Q: The target is a DNA-binding MarR family transcriptional regulator: MDHLPSWLLTQTAAHAHRLVTEGFAAAGAKGYHYRLLASLIADGPASQAALGRRTAIYLSDLVGALNELESAGFVERSPDPADKRRNVVAVTAAGRERGAELAARAAAVQDELLAPLSAEEREQLAGLLRRLLEHHALPVRPARHEPPGAARVSVRNEERPPSADGDLSA

The starting minibinder is: MLLSEHEAYDRLFELARDKAEREGADYDELKAFGREFLAEHADLSPDYAESFIDIALDFVYDDIDRRRAR

The two are predicted to dock like this:
Amino acid sequence: MDHLPSWLLTQTAAHAHRLVTEGFAAAGAKGYHYRLLASLIADGPASQAALGRRTAIYLSDLVGALNELESAGFVERSPDPADKRRNVVAVTAAGRERGAELAARAAAVQDELLAPLSAEEREQLAGLLRRLLEHHALPVRPARHEPPGAARVSVRNEERPPSADGDLSA
Amino acid sequence: MLLSEHEAYDRLFELARDKAEREGADYDELKAFGREFLAEHADLSPDYAESFIDIALDFVYDDIDRRRAR
């Protein structure tokens, strides 16, 4: 059991999730808050759907996270002047400061999680995990035309870490 | 009442897209449908339900637009 990569990955992921959740909770935040703010800072304003695609956050988690960020004054939502059927999300000045704070906490979580690994080993690990994720392709809350299948729907509850409290990318 | 939020999203997205594309439903009609759908199938506060609908429709129109831009 403990020699199987899949078992090792599952056990390590449980610790990663705990550290991410605890690290952001100390700042009164969730990992989704960091992912959304970081995306808006790096890539600029976006529609809610585009933001969900960029961050790979499921709709139900996106709704809650955006409401929390807006209520706290970190983002603003407004109708798109070119298409008022859409809302555009933009980061505020307070949101930029919050994003910088959460980035520092994310870095600290990575240092704690990966403490026994050298810088080269951390880079190798990230590369291997990225290749595995690309191969297995987790859907962003997708358009209907994507092939129907267990992978997009059935993955949401059994194989995914608890969604509301954080994510492993933080 | 019987649907989780993930199930409600999948069903709402699918039905709303069909209404937009196959029935020509406009934005206001899709919002009214979303309110009725969630009232019947989900237990959400009114404010949360409105946010849910707004984002779901953003995804519907994004899907339609991306397929047409191809």

A: Every structure and outcome here is a computer prediction, with no lab measurement behind it.

Q: The first design is E7D+D63N, in binder helices 1 and 3. Neither original residue holds a contact with the target. What happens?

A: It ranks level with the start, which stays in place. The pose shifts, but the shorter acid and the neutral amide find no lasting partners either.

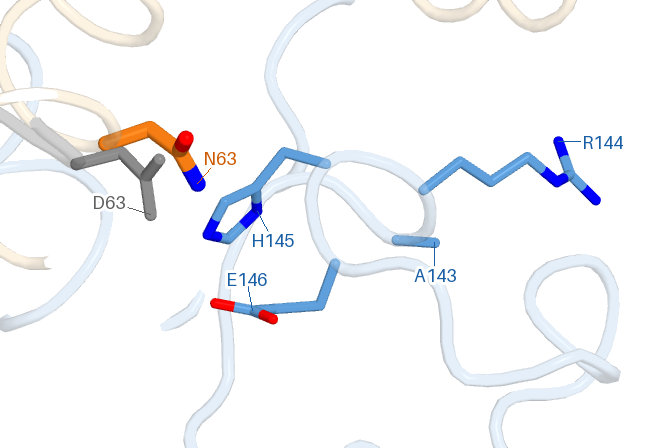
D63N is shown near target R144 and H145, with the old side chain gray, the new one orange and target residues blue. Throughout, dashed lines are the polar contacts of just the one model drawn; only those that persist from model to model count as bonds in the text.

Q: What about E7H+I55H? Binder E7 is free, while I55, in helix 3, rests against target Q48, L59 and V63.

A: The calculation disfavors it and cannot place the binder reliably. A polar ring may suit that largely hydrophobic patch poorly, though E7H could also contribute.

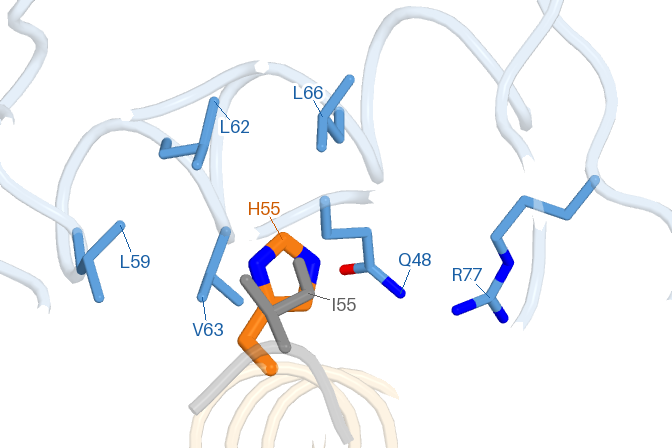
I55H is shown with target Q48, L59 and V63.

Q: In Y27L+R66L, binder Y27 of helix 2 lies against target R85, and R66 of helix 3 against the like-charged target R53. How does it fare?

A: The ranking holds steady, so neither change is kept. L27 only grazes target K84 and R85, L66 grazes R53, and binder D65 gains a salt bridge to R85. Relief from repulsion may be offset by lost packing.

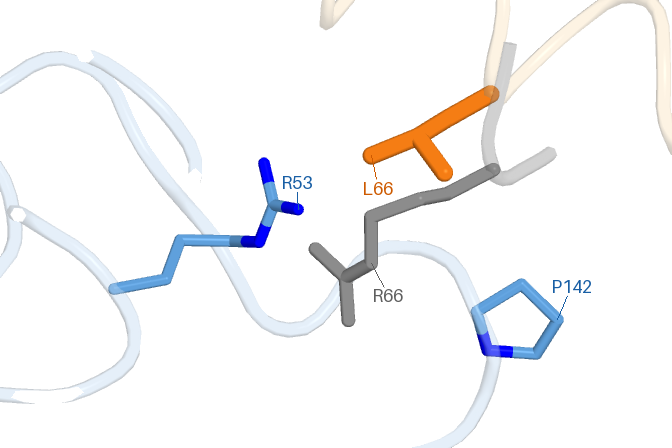
R66L is shown with target R53 and P142.

Q: Next is Y48V+I55F, both in helix 3. Binder Y48 touches target V63 and hydrogen-bonds to the S60 backbone; I55 meets target Q48, L59 and V63.

A: This ranks worse, with no dependable pose. Valine gives up the tyrosine's reach and hydroxyl, while phenylalanine may crowd the patch. Either could be responsible.

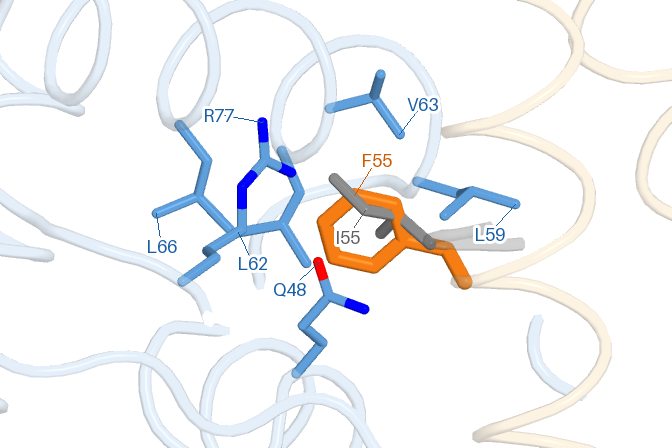
I55F is shown with target Q48, L59 and V63.

Q: And F13Y+D58E? Binder F13, in helix 1, brushes target A143. D58, in helix 3, hydrogen-bonds to target Q48 and packs against it and R86.

A: The calculation favors it, and it becomes the best design so far. Y13 has no stable contact. E58 keeps the aspartate's contacts and adds hydrogen bonds to the backbone of target Q48 and N87, while binder D65 pairs with target R85. Glutamate's extra carbon probably brings its carboxylate within reach of those backbone groups, although the two changes are not separated.

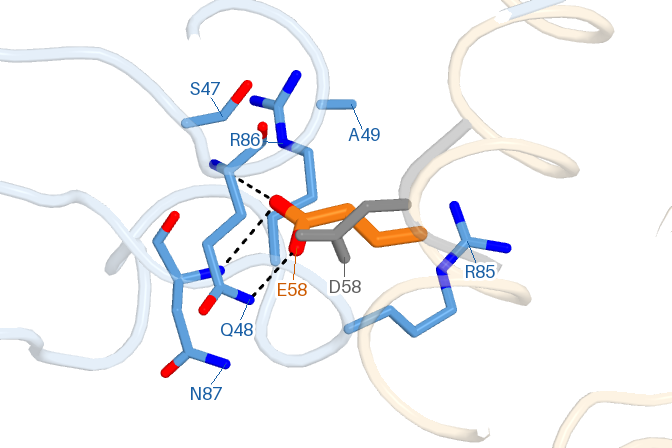
D58E is shown with target Q48, R86 and N87.

Q: From there comes I55V+E58V. Binder I55 covers target Q48, L59 and V63, and E58 makes the hydrogen bonds just described.

A: It ranks far worse, and the binder has no convincing placement. Valine's side chain cannot hydrogen-bond, so losing the glutamate is the likelier cause; this pair says little about I55V itself.

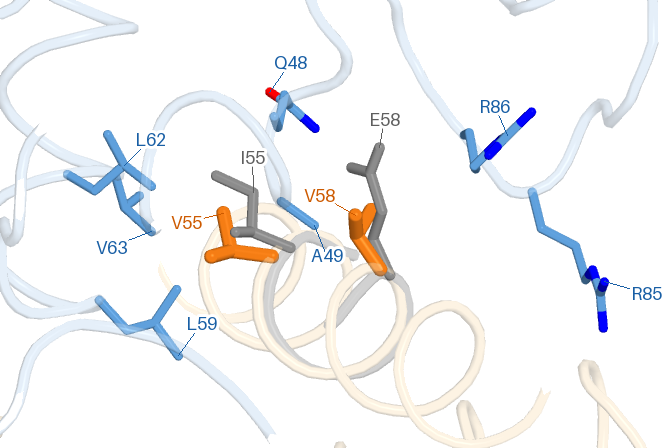
E58V and I55V are shown with target Q48, L59, V63 and R86.

Q: E14R+D63M alters positions in binder helices 1 and 3 that currently have no steady partner. Does it matter?

A: The calculation is indifferent, and both are dropped. Neither new residue engages the target, which probably explains why even reversing a charge is tolerated.

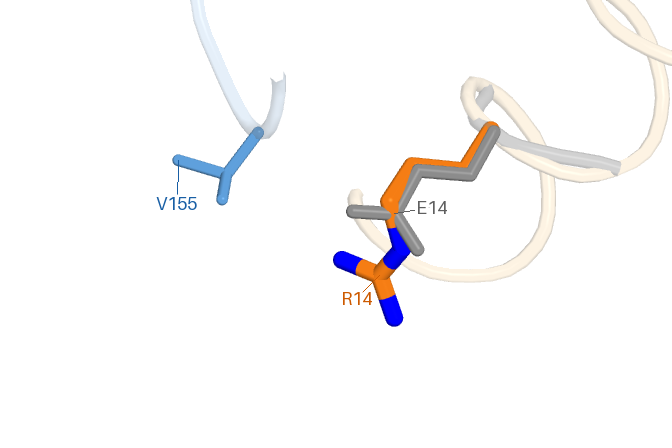
E14R is shown with target V155.

Q: How about D10Y+Y48F? Binder D10, in helix 1, skims target A143, and Y48 contacts target V63 and the S60 backbone.

A: It ranks about the same and is set aside. Y10 lies along target H145, E146 and P147, and binder D28 gains a salt bridge to target K84. F48 keeps V63 but loses the hydrogen bond, so the hydroxyl may be dispensable, or the gains may mask its loss.

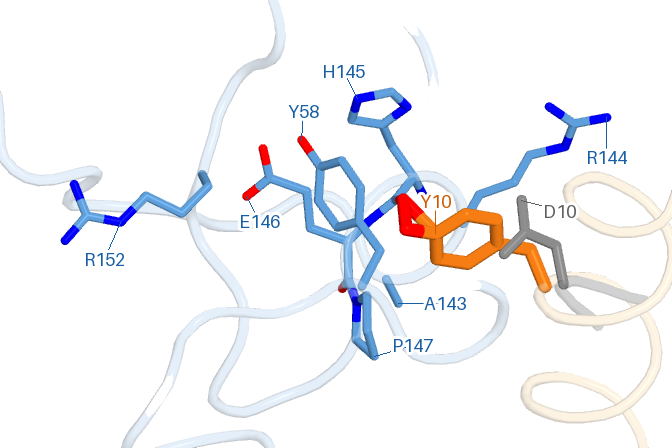
D10Y is shown with target H145, E146 and P147.

Q: E5A+H6Y is in helix 1. Binder E5 grazes target S60, while H6 hydrogen-bonds to S60 and leans on target Y58.

A: Neither favored nor disfavored, it is not kept. A5 still grazes S60. Y6 packs against target Y58, R160, P161 and P162, with a backbone hydrogen bond to Y58. The target's tail looks flexible from its sequence, so touching it may be worth little.

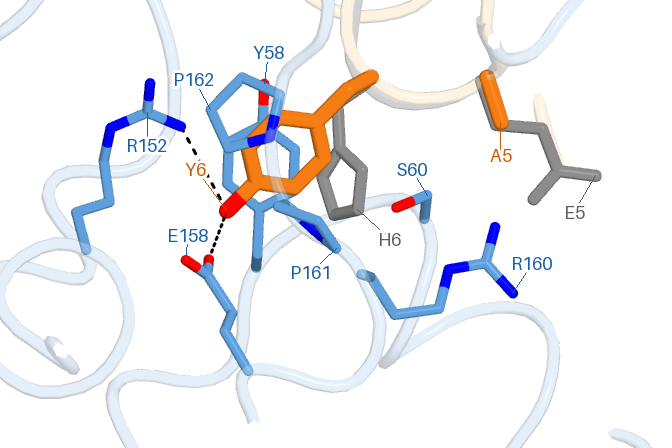
H6Y and E5A are shown with target Y58, S60, R160 and P161.

Q: What does Y9Q+E14M do in the same helix? Binder Y9 rests on target L59, and E14 has no partner.

A: The ranking hardly moves, and the best design so far stands. Q9 touches target L59 and S60 and hydrogen-bonds to the S60 backbone; M14 stays free. An aromatic ring seems unnecessary at binder position 9.

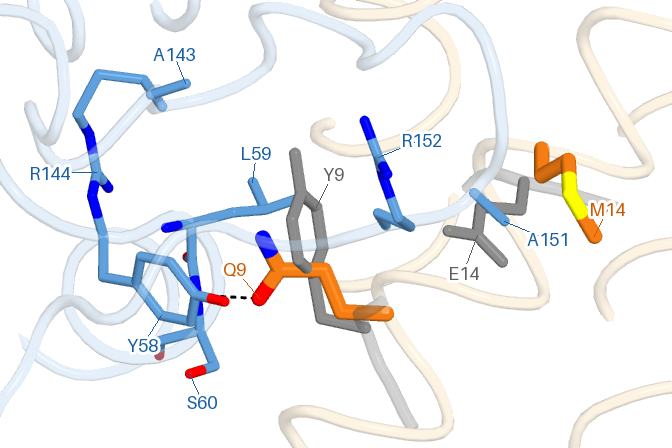
Y9Q and E14M are shown with target L59, S60 and R144.

Q: Now Y9V+F59V. Binder Y9 sits on target L59, and F59, in helix 3, on target A49, L59 and L62.

A: This ranks better, and both changes carry forward. V9 meets target L59, S60 and V63, while V59 keeps A49 and L59. As the pose shifts, binder Y13 reaches target L59, S51 hydrogen-bonds to target R77, and I55 trades target L59 for L66. Binder Y48 leaves target V63, and D65 no longer sits near the like-charged target D83. Smaller side chains may let the helices settle more snugly, but neither valine can be credited alone.

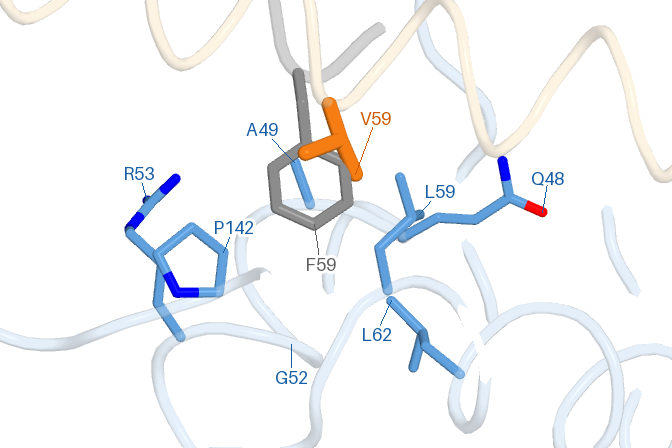
F59V is shown with target A49, L59 and L62.

Q: F52M+I55V follows, in helix 3. Binder F52 contacts target V63, and I55 now contacts target Q48, V63 and L66.

A: The calculation strongly favors it, making it the best design so far. M52 and V55 both pack against target V63, and binder Y48 returns there, although S51 loses its hydrogen bond to target N67. Flexible methionine and compact valine may fit around V63 more easily. I55V also appeared in a much poorer design, which points further toward E58V as the problem there.

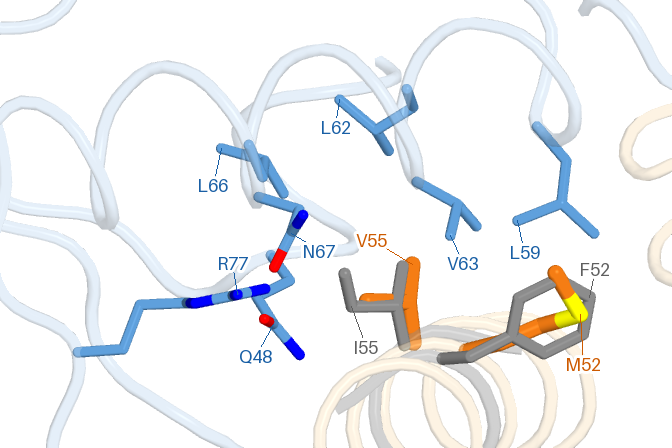
I55V and F52M are shown with target Q48, V63 and L66.

Q: What about E5H+E14D? Binder E5 just reaches target G64, and E14 touches nothing consistently.

A: It ranks much the same, so neither is adopted. H5 has no steady contact and D14 only brushes target R144. Both positions appear peripheral.

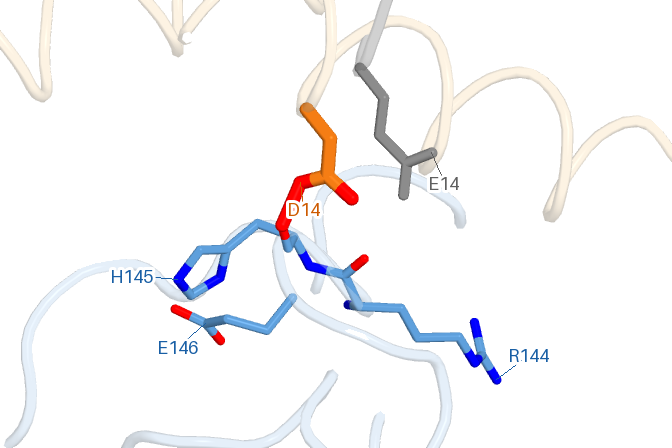
E14D is shown with target R144, H145 and E146.

Q: Consider Y27K+E58I. Binder Y27 lies on target K84 and R85. E58 now hydrogen-bonds to target S47 and Q48 and the backbone of Q48, A49 and N87, and packs against Q48, A49 and R86.

A: It is heavily disfavored, and no trustworthy pose emerges. Isoleucine cannot replace those hydrogen bonds, and lysine beside a basic loop may add repulsion.

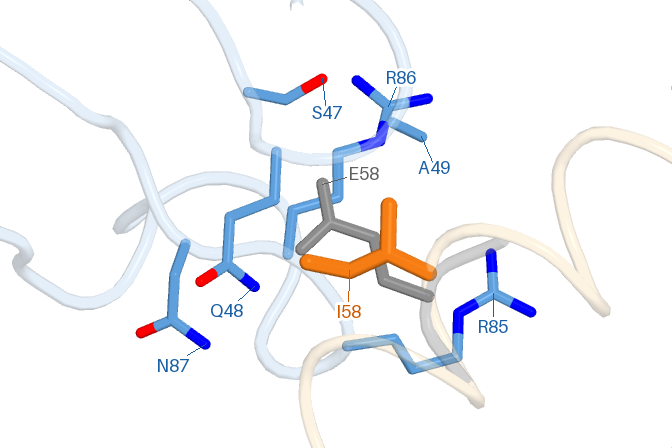
E58I is shown with target S47, Q48, A49 and N87.

Q: A56M+D65E is in helix 3. Binder A56 grazes target L59, and D65 forms a salt bridge with target R85.

A: This one ranks worse. M56 packs against L59, E65 keeps the bridge, and binder S51 regains target N67. However, binder E58 loses its hydrogen bond to target S47 and its packing on A49. The added bulk may nudge the helix and loosen that anchor.

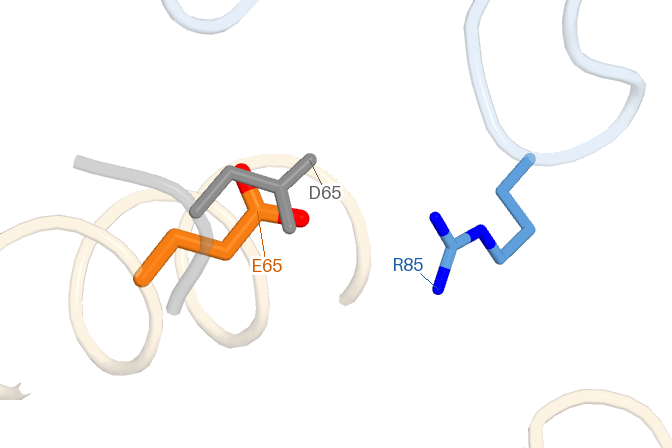
D65E is shown with target R85.

Q: And H6R+R17K, in helix 1? Binder H6 now touches target S60 and hydrogen-bonds to D61; R17 has no stable partner.

A: The calculation shows no preference, so neither is retained. R6 packs against and hydrogen-bonds to target S60 and forms a salt bridge with D61, while K17 stays free. One workable polar contact seems to replace another.

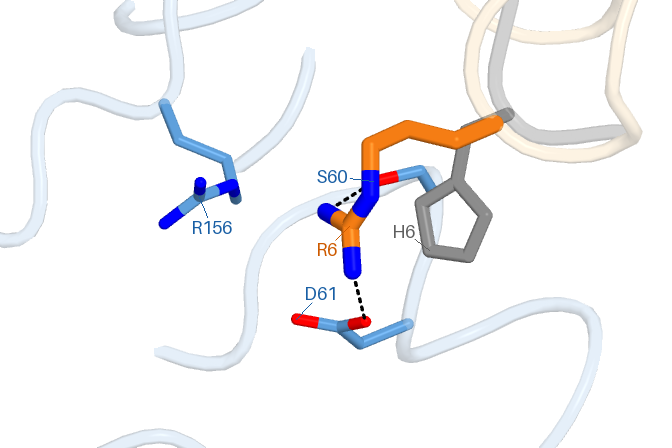
H6R is shown with target S60 and D61.

Q: Y27F+E58L alters binder Y27, against target K84 and R85, and E58, with its hydrogen bonds around target Q48. What is the result?

A: It ranks far worse, with the binder's position left uncertain. Y27F removes only a hydroxyl, so suspicion falls on E58L. Valine, isoleucine and leucine at binder position 58 have each accompanied a steep drop.

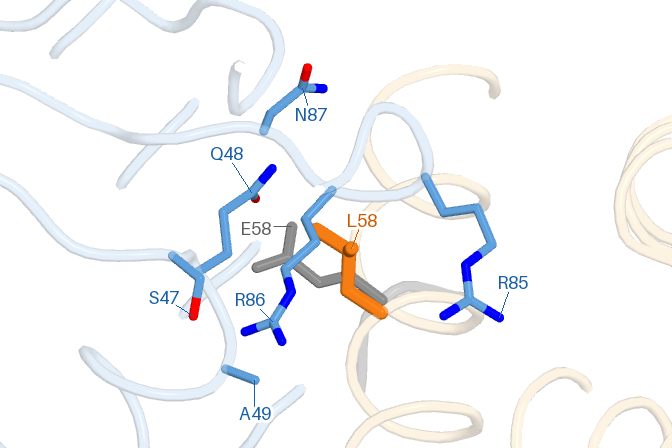
E58L is shown with target S47, Q48, A49 and N87.

Q: How does V9R+V55L fare? Binder V9 touches target L59, S60 and V63, and V55 touches V63.

A: The calculation strongly disfavors it. R9 keeps L59 and S60 and hydrogen-bonds to S60, while L55 spreads over target Q48, L59, L62 and V63. Yet binder H6 loses target S60 and D61, and Y13 loses L59. The larger side chains may pry helix 1 away, though their separate effects are unknown.

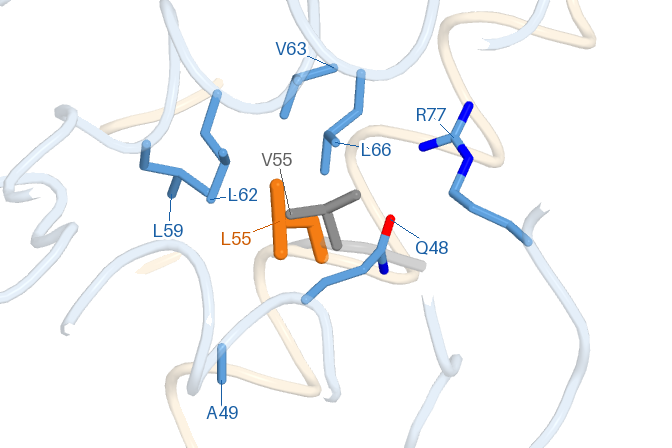
V55L is shown with target Q48, L59, L62 and V63.

Q: In D10N+Y27L, binder D10 brushes target S60, and Y27 rests on target K84 and R85. What follows?

A: The ranking is essentially unchanged, and neither is kept. N10 and L27 preserve those contacts, suggesting that leucine can cover the hydrocarbon parts of the basic side chains much as tyrosine does.

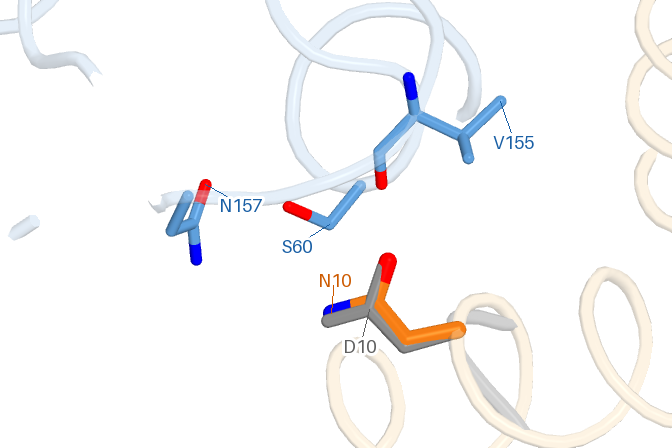
D10N is shown with target S60, V155 and N157.

Q: Which design is best overall?

A: The one carrying Y9V+F13Y+F52M+I55V+D58E+F59V, which ranks far better than the start and has a confidently predicted interface: MLLSEHEAVDRLYELARDKAEREGADYDELKAFGREFLAEHADLSPDYAESMIDVALEVVYDDIDRRRAR

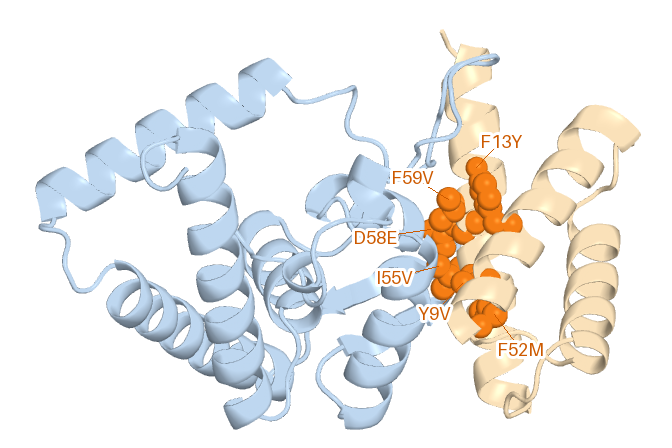
The final complex is shown with the target pale blue, the binder pale orange and side chains that differ from the start as orange spheres.

Q: What does this target want from a binder?

A: The predictions favor glutamate at binder position 58, hydrogen-bonding to target S47 and Q48 and the backbone of Q48, A49 and N87. Beside that anchor, they favor compact or flexible hydrophobic side chains over target A49, L59 and V63: binder V9, M52, V55 and V59, flanked by Y13 and Y48. These preferences come from paired changes, so individual contributions remain inferred.

Around the edge, binder acids D28, D62 and D65 pair with target K84, R53 and R85, respectively. Binder Y61 and a tyrosine or leucine at 27 cover target R85, S51 hydrogen-bonds to target R77, and histidine or arginine at 6 suits target D61.

The predictions argue against a hydrophobic residue at binder position 58, and against extra bulk at 55 and possibly 56. They show little reward for changing binder positions 5, 7, 10, 14, 17 or 63, or for reaching toward the target's tail.